Client: Which surface does this nanobody cover on its target, a secretion system C-terminal sorting domain-containing protein from Cytophagia?

Target: MFAAFSVSAQTQALANRTSTDPNEKLKVEIFPNPTSDFLNIDLSNLNLKKPQLEIRSIIGTKMAVNVEDNGPKKYKVDVQSFPRGYYLVLVRDDRSKFQQTVRFSKK

Starting nanobody: QVQLVESGGGLVQAGGSLRLSCAASGFTVSRNVMYWYRQAPGKEREWVAAIFNFDDSTEYADSVKGRFTISRDNAKNTVYLQMNSLKPEDTAVYYCYVILRRDYWGQGTQVTVSA

Backbone model:
């Protein structure tokens, strides 16, 4: 069983501070967190070429989602149907060799 | 390049203990969420435990909570699963798993718990 716990911004910051990848200083922004309906993902601060996005449950299971464009390098994800709990946003770009995972809370 | 190698499986009597190891290479264990999964014969692969990079918290499937402990040794780049009070229903192949640019699974280690 997957327990739901509060997520702190500190957890995301710690993941970023420990990276040795040159692009790991750049940060994926997500909001609101917690969220009830929609999650916004803002990659505009990143120099990504062909980003790919996935949402996964906290145990790593791929979530079926519709990711909408919401401006240049900005995305909106409908999470209304997600059970309450923690989830992961995975951002990947093979062309810039970028990979970052951030956690959000669905309330 | 990315490689996960599990070890420590074997045959054990019910009530016994085993410690599984997952030696990782090609990435840093402490910067990633690390998972244990298992697959019993004829069943789907199921999640067992996770250890999170952002706060070192751990989570467990209800069926193993209180009996299993996931941990890591950052100096050895290795994840562990301490399994205590083993039951016959814990019999499975146990897999180490990580999500990076793609999903990576280890080859697995067999755990067999005799009644």
């Amino acid at each position: 069983m997957f327990a739901a716990f509060s997520v702190s911004a500190q957890t995301q910051a710690l993941a970023n501070r420990t990276s040795t990848d040159p692009n790991e200083k750049l940060k994926v922004e997500i909001f609101p967190n917690p969220t009830s309906d929609f999650l916004n993902i803002d990659l505009s601060n990143l120099n990504l070429k062909k980003p790919q996005l996935e949402i996964r449950s906290i145990i790593g299971t791929k979530m079926a989602v519709n990711v909408e464009d919401n401006g240049p390098k900005k995305y909106k994800v409908d999470v209304q149907s997600f059970p309450r709990g923690y989830y992961l946003v995975l951002v990947r770009d093979d062309r810039s060799k970028f990979q970052q995972t951030v956690r959000f809370s669905k309330k | 390049q990315v490689q996960l190698v599990e070890s420590g499986g074997g045959l054990v009597q019910a009530g016994g203990s085993l410690r599984l190891s997952c030696a990782a290479s090609g990435f840093t264990v402490s910067r990633n969420v690390m998972y244990w999964y298992r697959q019993a014969p004829g069943k789907e692969r199921e999640w067992v435990a996770a250890i999170f990079n952002f706060d070192d918290s751990t989570e467990y499937a209800d069926s193993v909570k209180g009996r299993f402990t996931i941990s890591r040794d950052n100096a050895k780049n290795t994840v562990y699963l301490q399994m205590n009070s083993l039951k016959p229903e814990d019999t499975a192949v146990y897999y180490c798993y990580v999500i990076l640019r793609r999903d990576y699974w280890g080859q697995g280690t067999q755990v067999t718990v005799s009644a």

Consultant: It covers several strands bearing Arg56, Leu90, Arg92 and Arg103, and the loop from Ile58 to Gly60. All structures and outcomes here are computed, not measured. Numbering is sequential along each chain, with no antibody scheme.

Client: Each candidate is compared with the parent, the best design so far. Is Tyr35Asp likely to harm binding?

Consultant: Yes, it is predicted to be harmful. Tyr35, in CDR1, rests against target Ile59 and Gly60 and hydrogen-bonds to the backbone of Ile58 and Gly60. Aspartate, short and charged, probably cannot do either, and no reliable pose emerges.

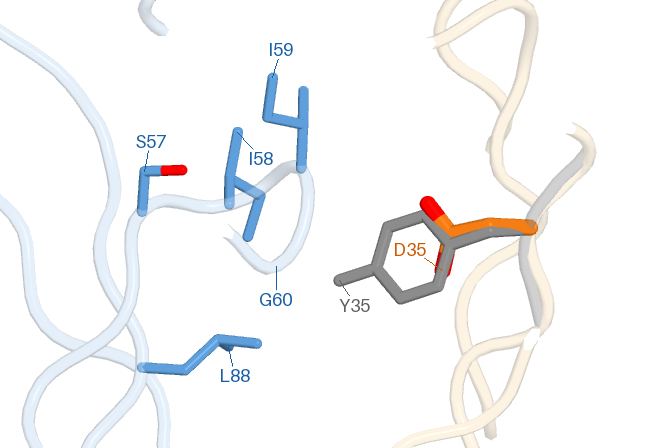
Tyr35Asp on the parent's pose near target Ile58 to Gly60, with the old side chain gray, the new orange and target residues blue. These views use one predicted model apiece and draw its polar contacts as dashes; the description keeps to bonds found in a majority of the models.

Client: If I introduce Tyr35His/Arg101Gln, does binding go down?

Consultant: Yes, predicted binding drops. Histidine is shorter than Tyr35, while glutamine replaces a CDR3 arginine that touches target Gln99 and bonds through its backbone to Arg92. The pose is uncertain, and neither change can be blamed alone.

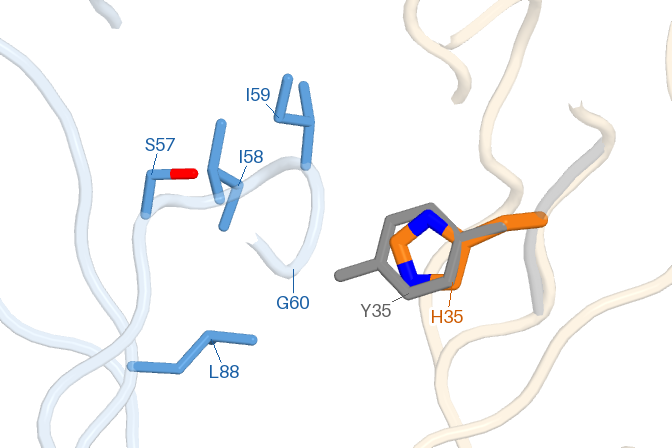
Tyr35His on the parent's pose, beside target Ile58 to Gly60.

Client: Does Asn53His show enhanced affinity over the parent?

Consultant: Yes, modelled affinity is enhanced. Asn53, in CDR2, has no stable contact. With a shift in pose, histidine lies against target Thr101 and hydrogen-bonds to its backbone, plausibly because the polar ring reaches farther. This becomes the parent.

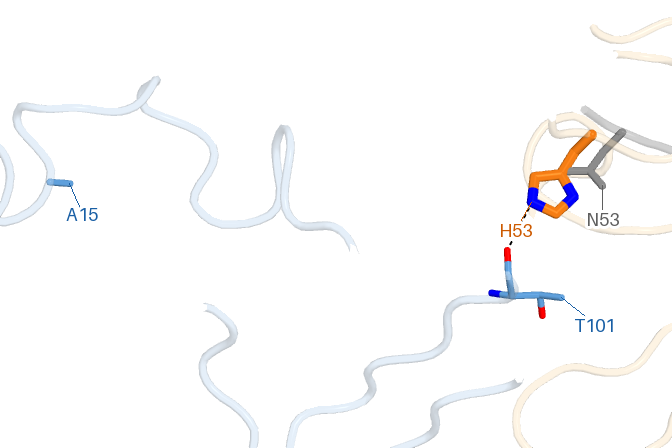
Asn53His with target Ala15 and Thr101.

Client: After Ser57Phe, does the nanobody bind more or less avidly?

Consultant: Less avidly, the prediction suggests. This CDR2 serine only grazes target Arg103, whereas phenylalanine packs against it and Tyr86. The pose moves, and target Leu88 trades the binder's Phe54 for Val33 and Phe52. That rearrangement may cost more than the ring adds.

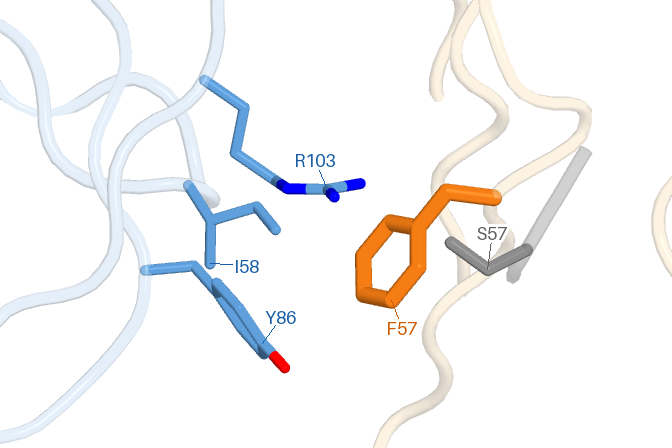
Ser57Phe with target Ile58, Tyr86 and Arg103.

Client: How does Tyr35Phe look for binding?

Consultant: Very poor; predicted binding deteriorates sharply, with no dependable pose. Only the hydroxyl is removed, which suggests that its hydrogen bonds to the target backbone at Ile58 and Gly60 are central.

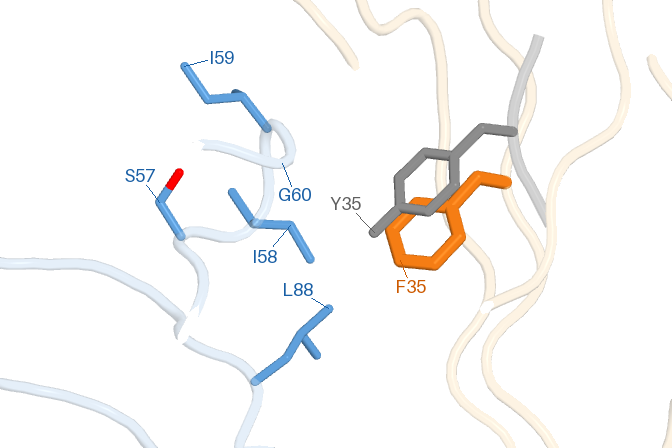
Tyr35Phe beside target Ile58 to Gly60.

Client: Briefly: Tyr35Lys and binding?

Consultant: It severely impairs modelled binding, leaving the pose unresolved. Lysine can donate hydrogen bonds, but a flexible, charged chain is probably a poor substitute for a ring against target Ile59.

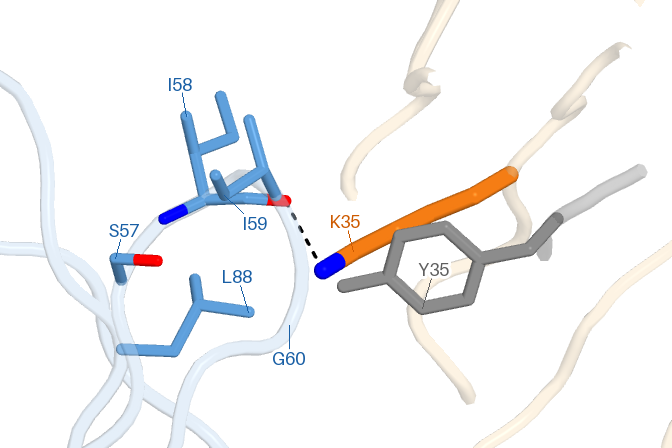
Tyr35Lys beside target Ile58 to Gly60.

Client: Is Arg101Lys likely to be harmful?

Consultant: No, it is predicted to be strongly beneficial. Arginine's backbone bond to target Arg92 gives way to packing on that residue and a salt bridge with Asp94, which lysine's shorter chain may suit. Elsewhere, binder Tyr35 packs against Gly60, Phe52 meets Leu88, and Ser57 bonds to Arg103. The parent now carries Asn53His/Arg101Lys.

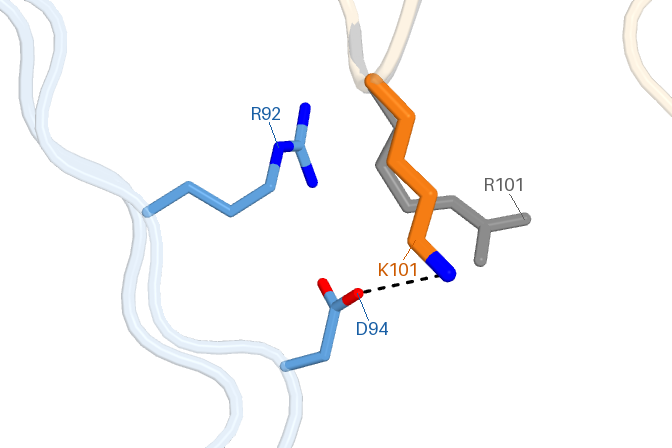
Arg101Lys with target Arg92 and Asp94, the old binder laid onto the new pose.

Client: So if I introduce Ile99Tyr, does binding go down?

Consultant: Yes, it drops steeply in the prediction. Ile99, in CDR3, nestles against target Arg56, Gly60 and Leu90. Tyrosine yields no trustworthy pose, perhaps because the loop as it stands cannot accommodate the ring.

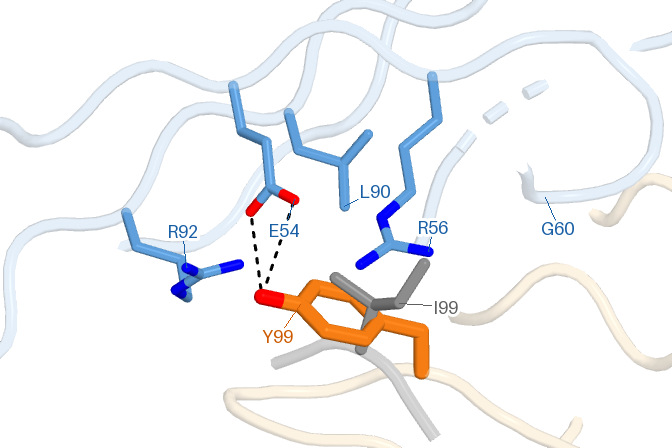
Ile99Tyr among target Arg56, Gly60 and Leu90.

Client: Does Tyr35Leu enhance affinity?

Consultant: No, computed affinity is greatly diminished. Leucine touches target Ile58 but cannot make tyrosine's side-chain hydrogen bonds. The nanobody shifts, and although framework Tyr37 gains loop contacts, Phe52 loses target Ile58 and Phe54 loses Leu88 and Arg103.

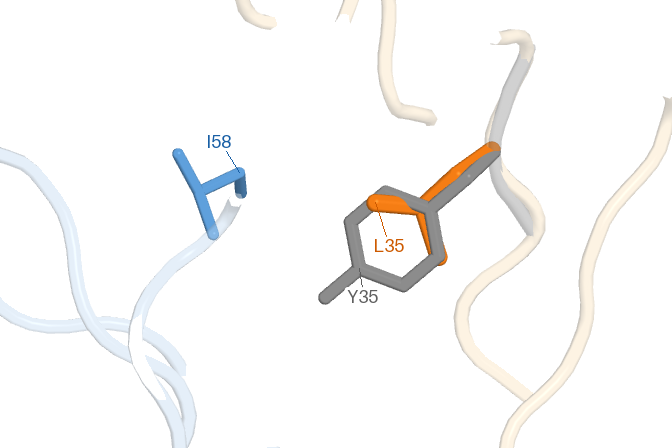
Tyr35Leu with target Ile58, the old binder laid onto the new pose.

Client: After Phe54Trp/Ile99Val, is binding more or less avid?

Consultant: Much less avid, by prediction. In CDR2, tryptophan keeps phenylalanine's contacts with target Leu88, Thr101 and Arg103, while the smaller valine loses Gly60. Binder Asp55 and Ser57 also let go of Arg103. Either extra bulk at 54 or a gap at 99 could be responsible.

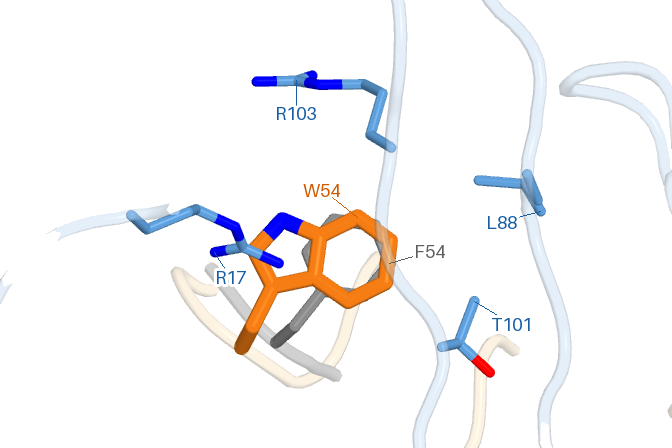
Phe54Trp with target Leu88, Thr101 and Arg103.

Client: How does Lys101Phe look?

Consultant: Very poor, with modelled binding much weaker. Phenylalanine makes a backbone bond to target Arg92 but, being uncharged, forfeits the Asp94 salt bridge. The Tyr35 and Phe52 packing that came with lysine also goes, and new contacts from binder His53 and Phe54 apparently do not compensate.

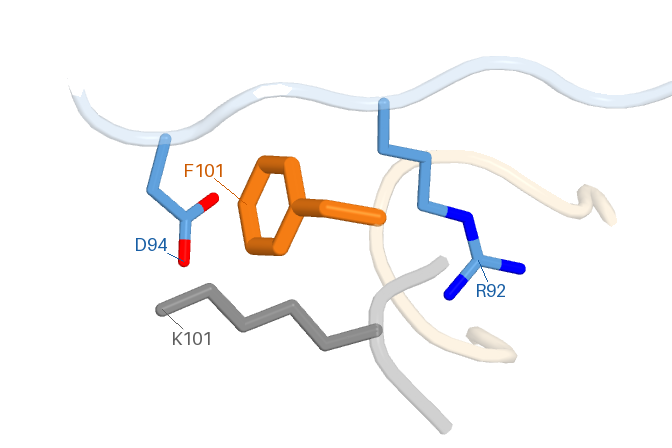
Lys101Phe with target Arg92 and Asp94.

Client: Briefly: Tyr35Arg/Asp55Arg and binding?

Consultant: The pair badly impairs predicted binding, and no convincing pose remains. It removes the tyrosine that grips the target loop and turns CDR2's salt bridge with target Arg103 into a likely repulsion. Their effects cannot be separated.

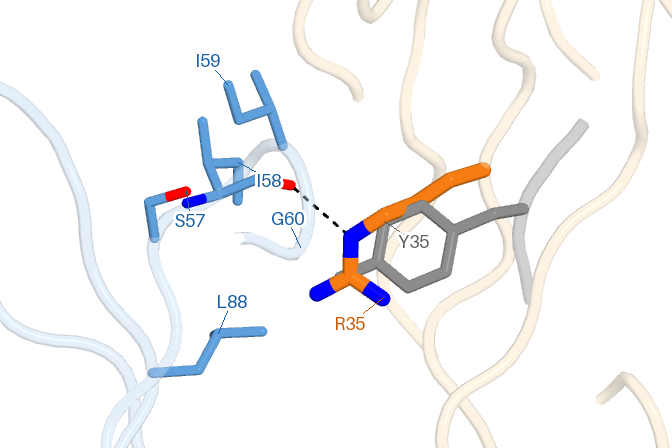
Tyr35Arg beside target Ile58 to Gly60.

Client: Is Phe54Tyr/Asp103Glu likely to be harmful?

Consultant: Yes, very harmful in the prediction. One change adds a hydroxyl to the ring on target Leu88, Thr101 and Arg103; the other lengthens the CDR3 acid paired with target Arg56. Without a reliable pose, contacts cannot explain why such mild changes cost so much.

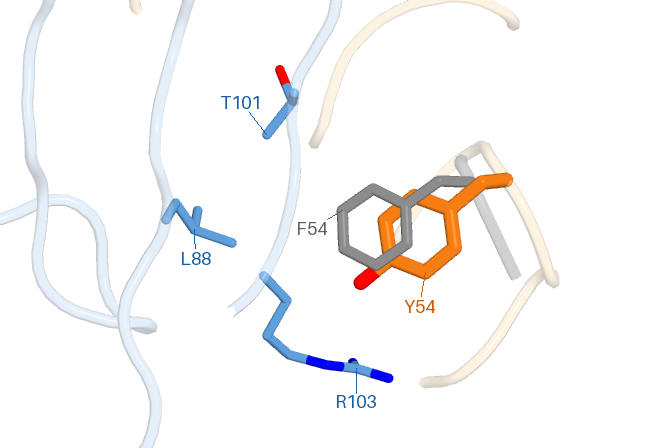
Phe54Tyr on the parent's pose, with target Leu88, Thr101 and Arg103.

Client: If I introduce Asp103Arg, does binding go down?

Consultant: Yes, computed binding falls sharply, and the pose is uncertain. The binder's salt bridge with target Arg56 depends on a negative charge, and a positive one probably repels it.

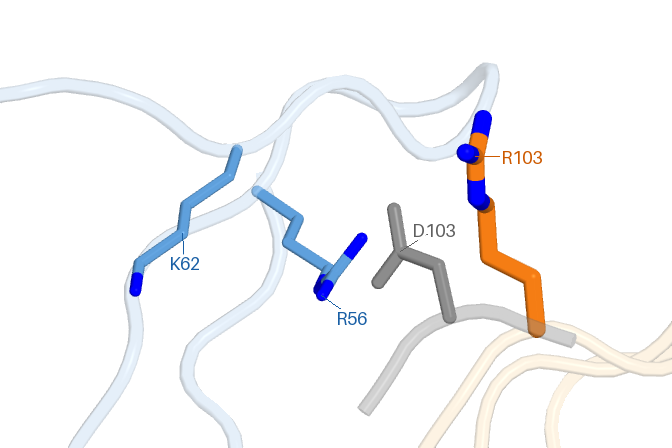
Binder Asp103Arg near target Arg56 and Lys62.

Client: Does Arg31Leu show enhanced affinity?

Consultant: No, predicted affinity is comparable. Arg31, in CDR1, bonds through its backbone to target Gln99, which leucine only brushes. That contact seems to matter little, and the parent stays.

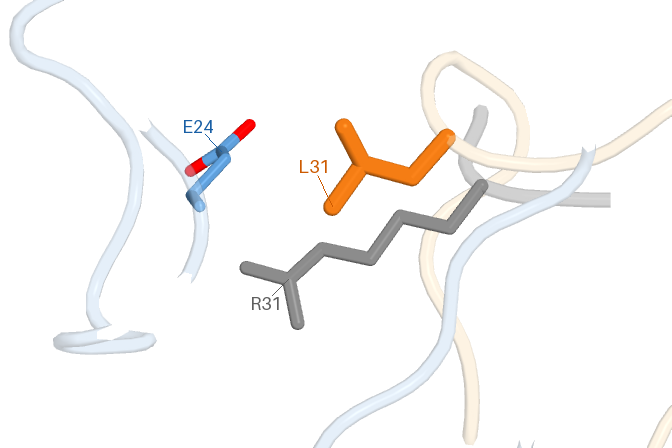
Arg31Leu near target Glu24.

Client: After Asn32Asp, does it bind more or less avidly?

Consultant: Far less avidly, it seems from the model. This CDR1 position keeps its hydrogen bond to target Gln99, but the pose shifts. Binder His53 gains Thr101, while Tyr35 loses its packing on Gly60, Phe52 loses Leu88, and Ser57 loses Arg103. The contacts do not reveal why the added charge does this.

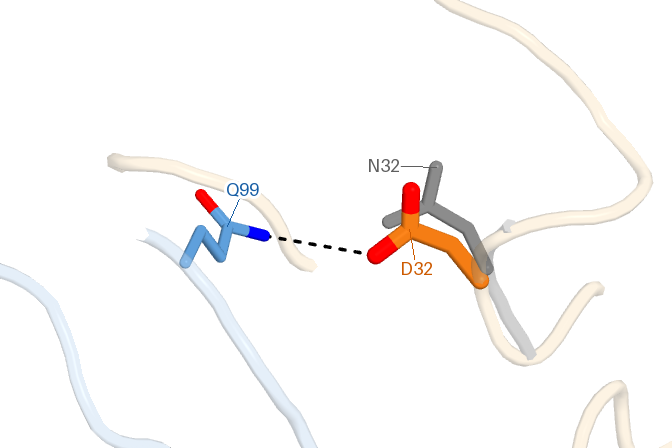
Asn32Asp with target Gln99, the old binder laid onto the new pose.

Client: How does Ile99Tyr/Leu100Gly look?

Consultant: Promising: predicted binding improves, and both changes are kept. Tyrosine takes over isoleucine's packing on target Arg56, Gly60 and Leu90. Leu100 hardly reaches target Arg92, but glycine bonds to it through the backbone, and binder Tyr97 gains packing and a hydrogen bond at Gly60. Since Ile99Tyr alone fares badly on the same parent, glycine probably gives CDR3 the room or flexibility to seat the ring. No candidate tests glycine alone.

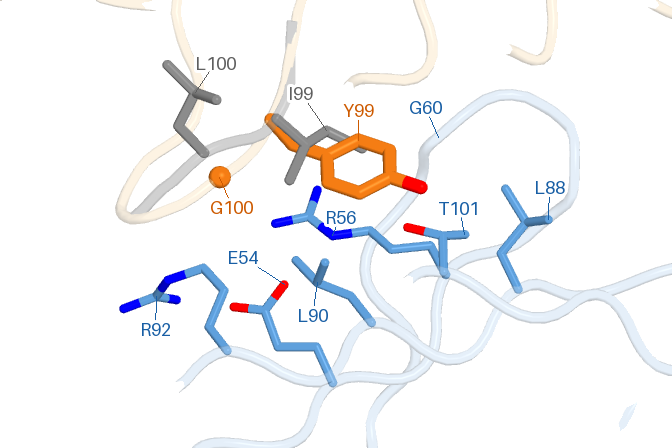
Ile99Tyr/Leu100Gly with target Arg56, Gly60, Leu90 and Arg92.

Client: Which design is best overall?

Consultant: The one carrying Asn53His/Ile99Tyr/Leu100Gly/Arg101Lys. It is predicted to bind far better than the start, with a confidently modelled interface, although His53 no longer shows a steady contact.

Final nanobody: QVQLVESGGGLVQAGGSLRLSCAASGFTVSRNVMYWYRQAPGKEREWVAAIFHFDDSTEYADSVKGRFTISRDNAKNTVYLQMNSLKPEDTAVYYCYVYGKRDYWGQGTQVTVSA

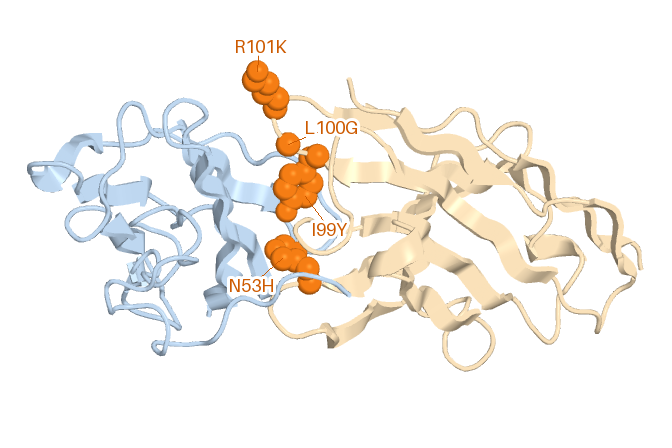
The final complex, with the target pale blue, the binder pale orange and changed side chains as orange spheres.

Client: What does this target want from a binder?

Consultant: The predictions favor tyrosine at binder position 35, offering both ring and hydroxyl to the target's Ile58 to Gly60 loop, with framework Tyr37 and Trp47 alongside. Binder Phe52 and Phe54 cover target Leu88, and Tyr97 and Tyr99 lie over Arg56 and Gly60, the latter tyrosine needing Gly100 beside it. Around this packing they favor complementary charges: binder Asp55 for target Arg103, Asp103 for target Arg56, and Lys101 for target Asp94. Binder position 31 appears tolerant. They disfavor replacing Tyr35, facing the target's arginines with positive charges, and giving the binder an acid at 32 or phenylalanine at 57 or 101.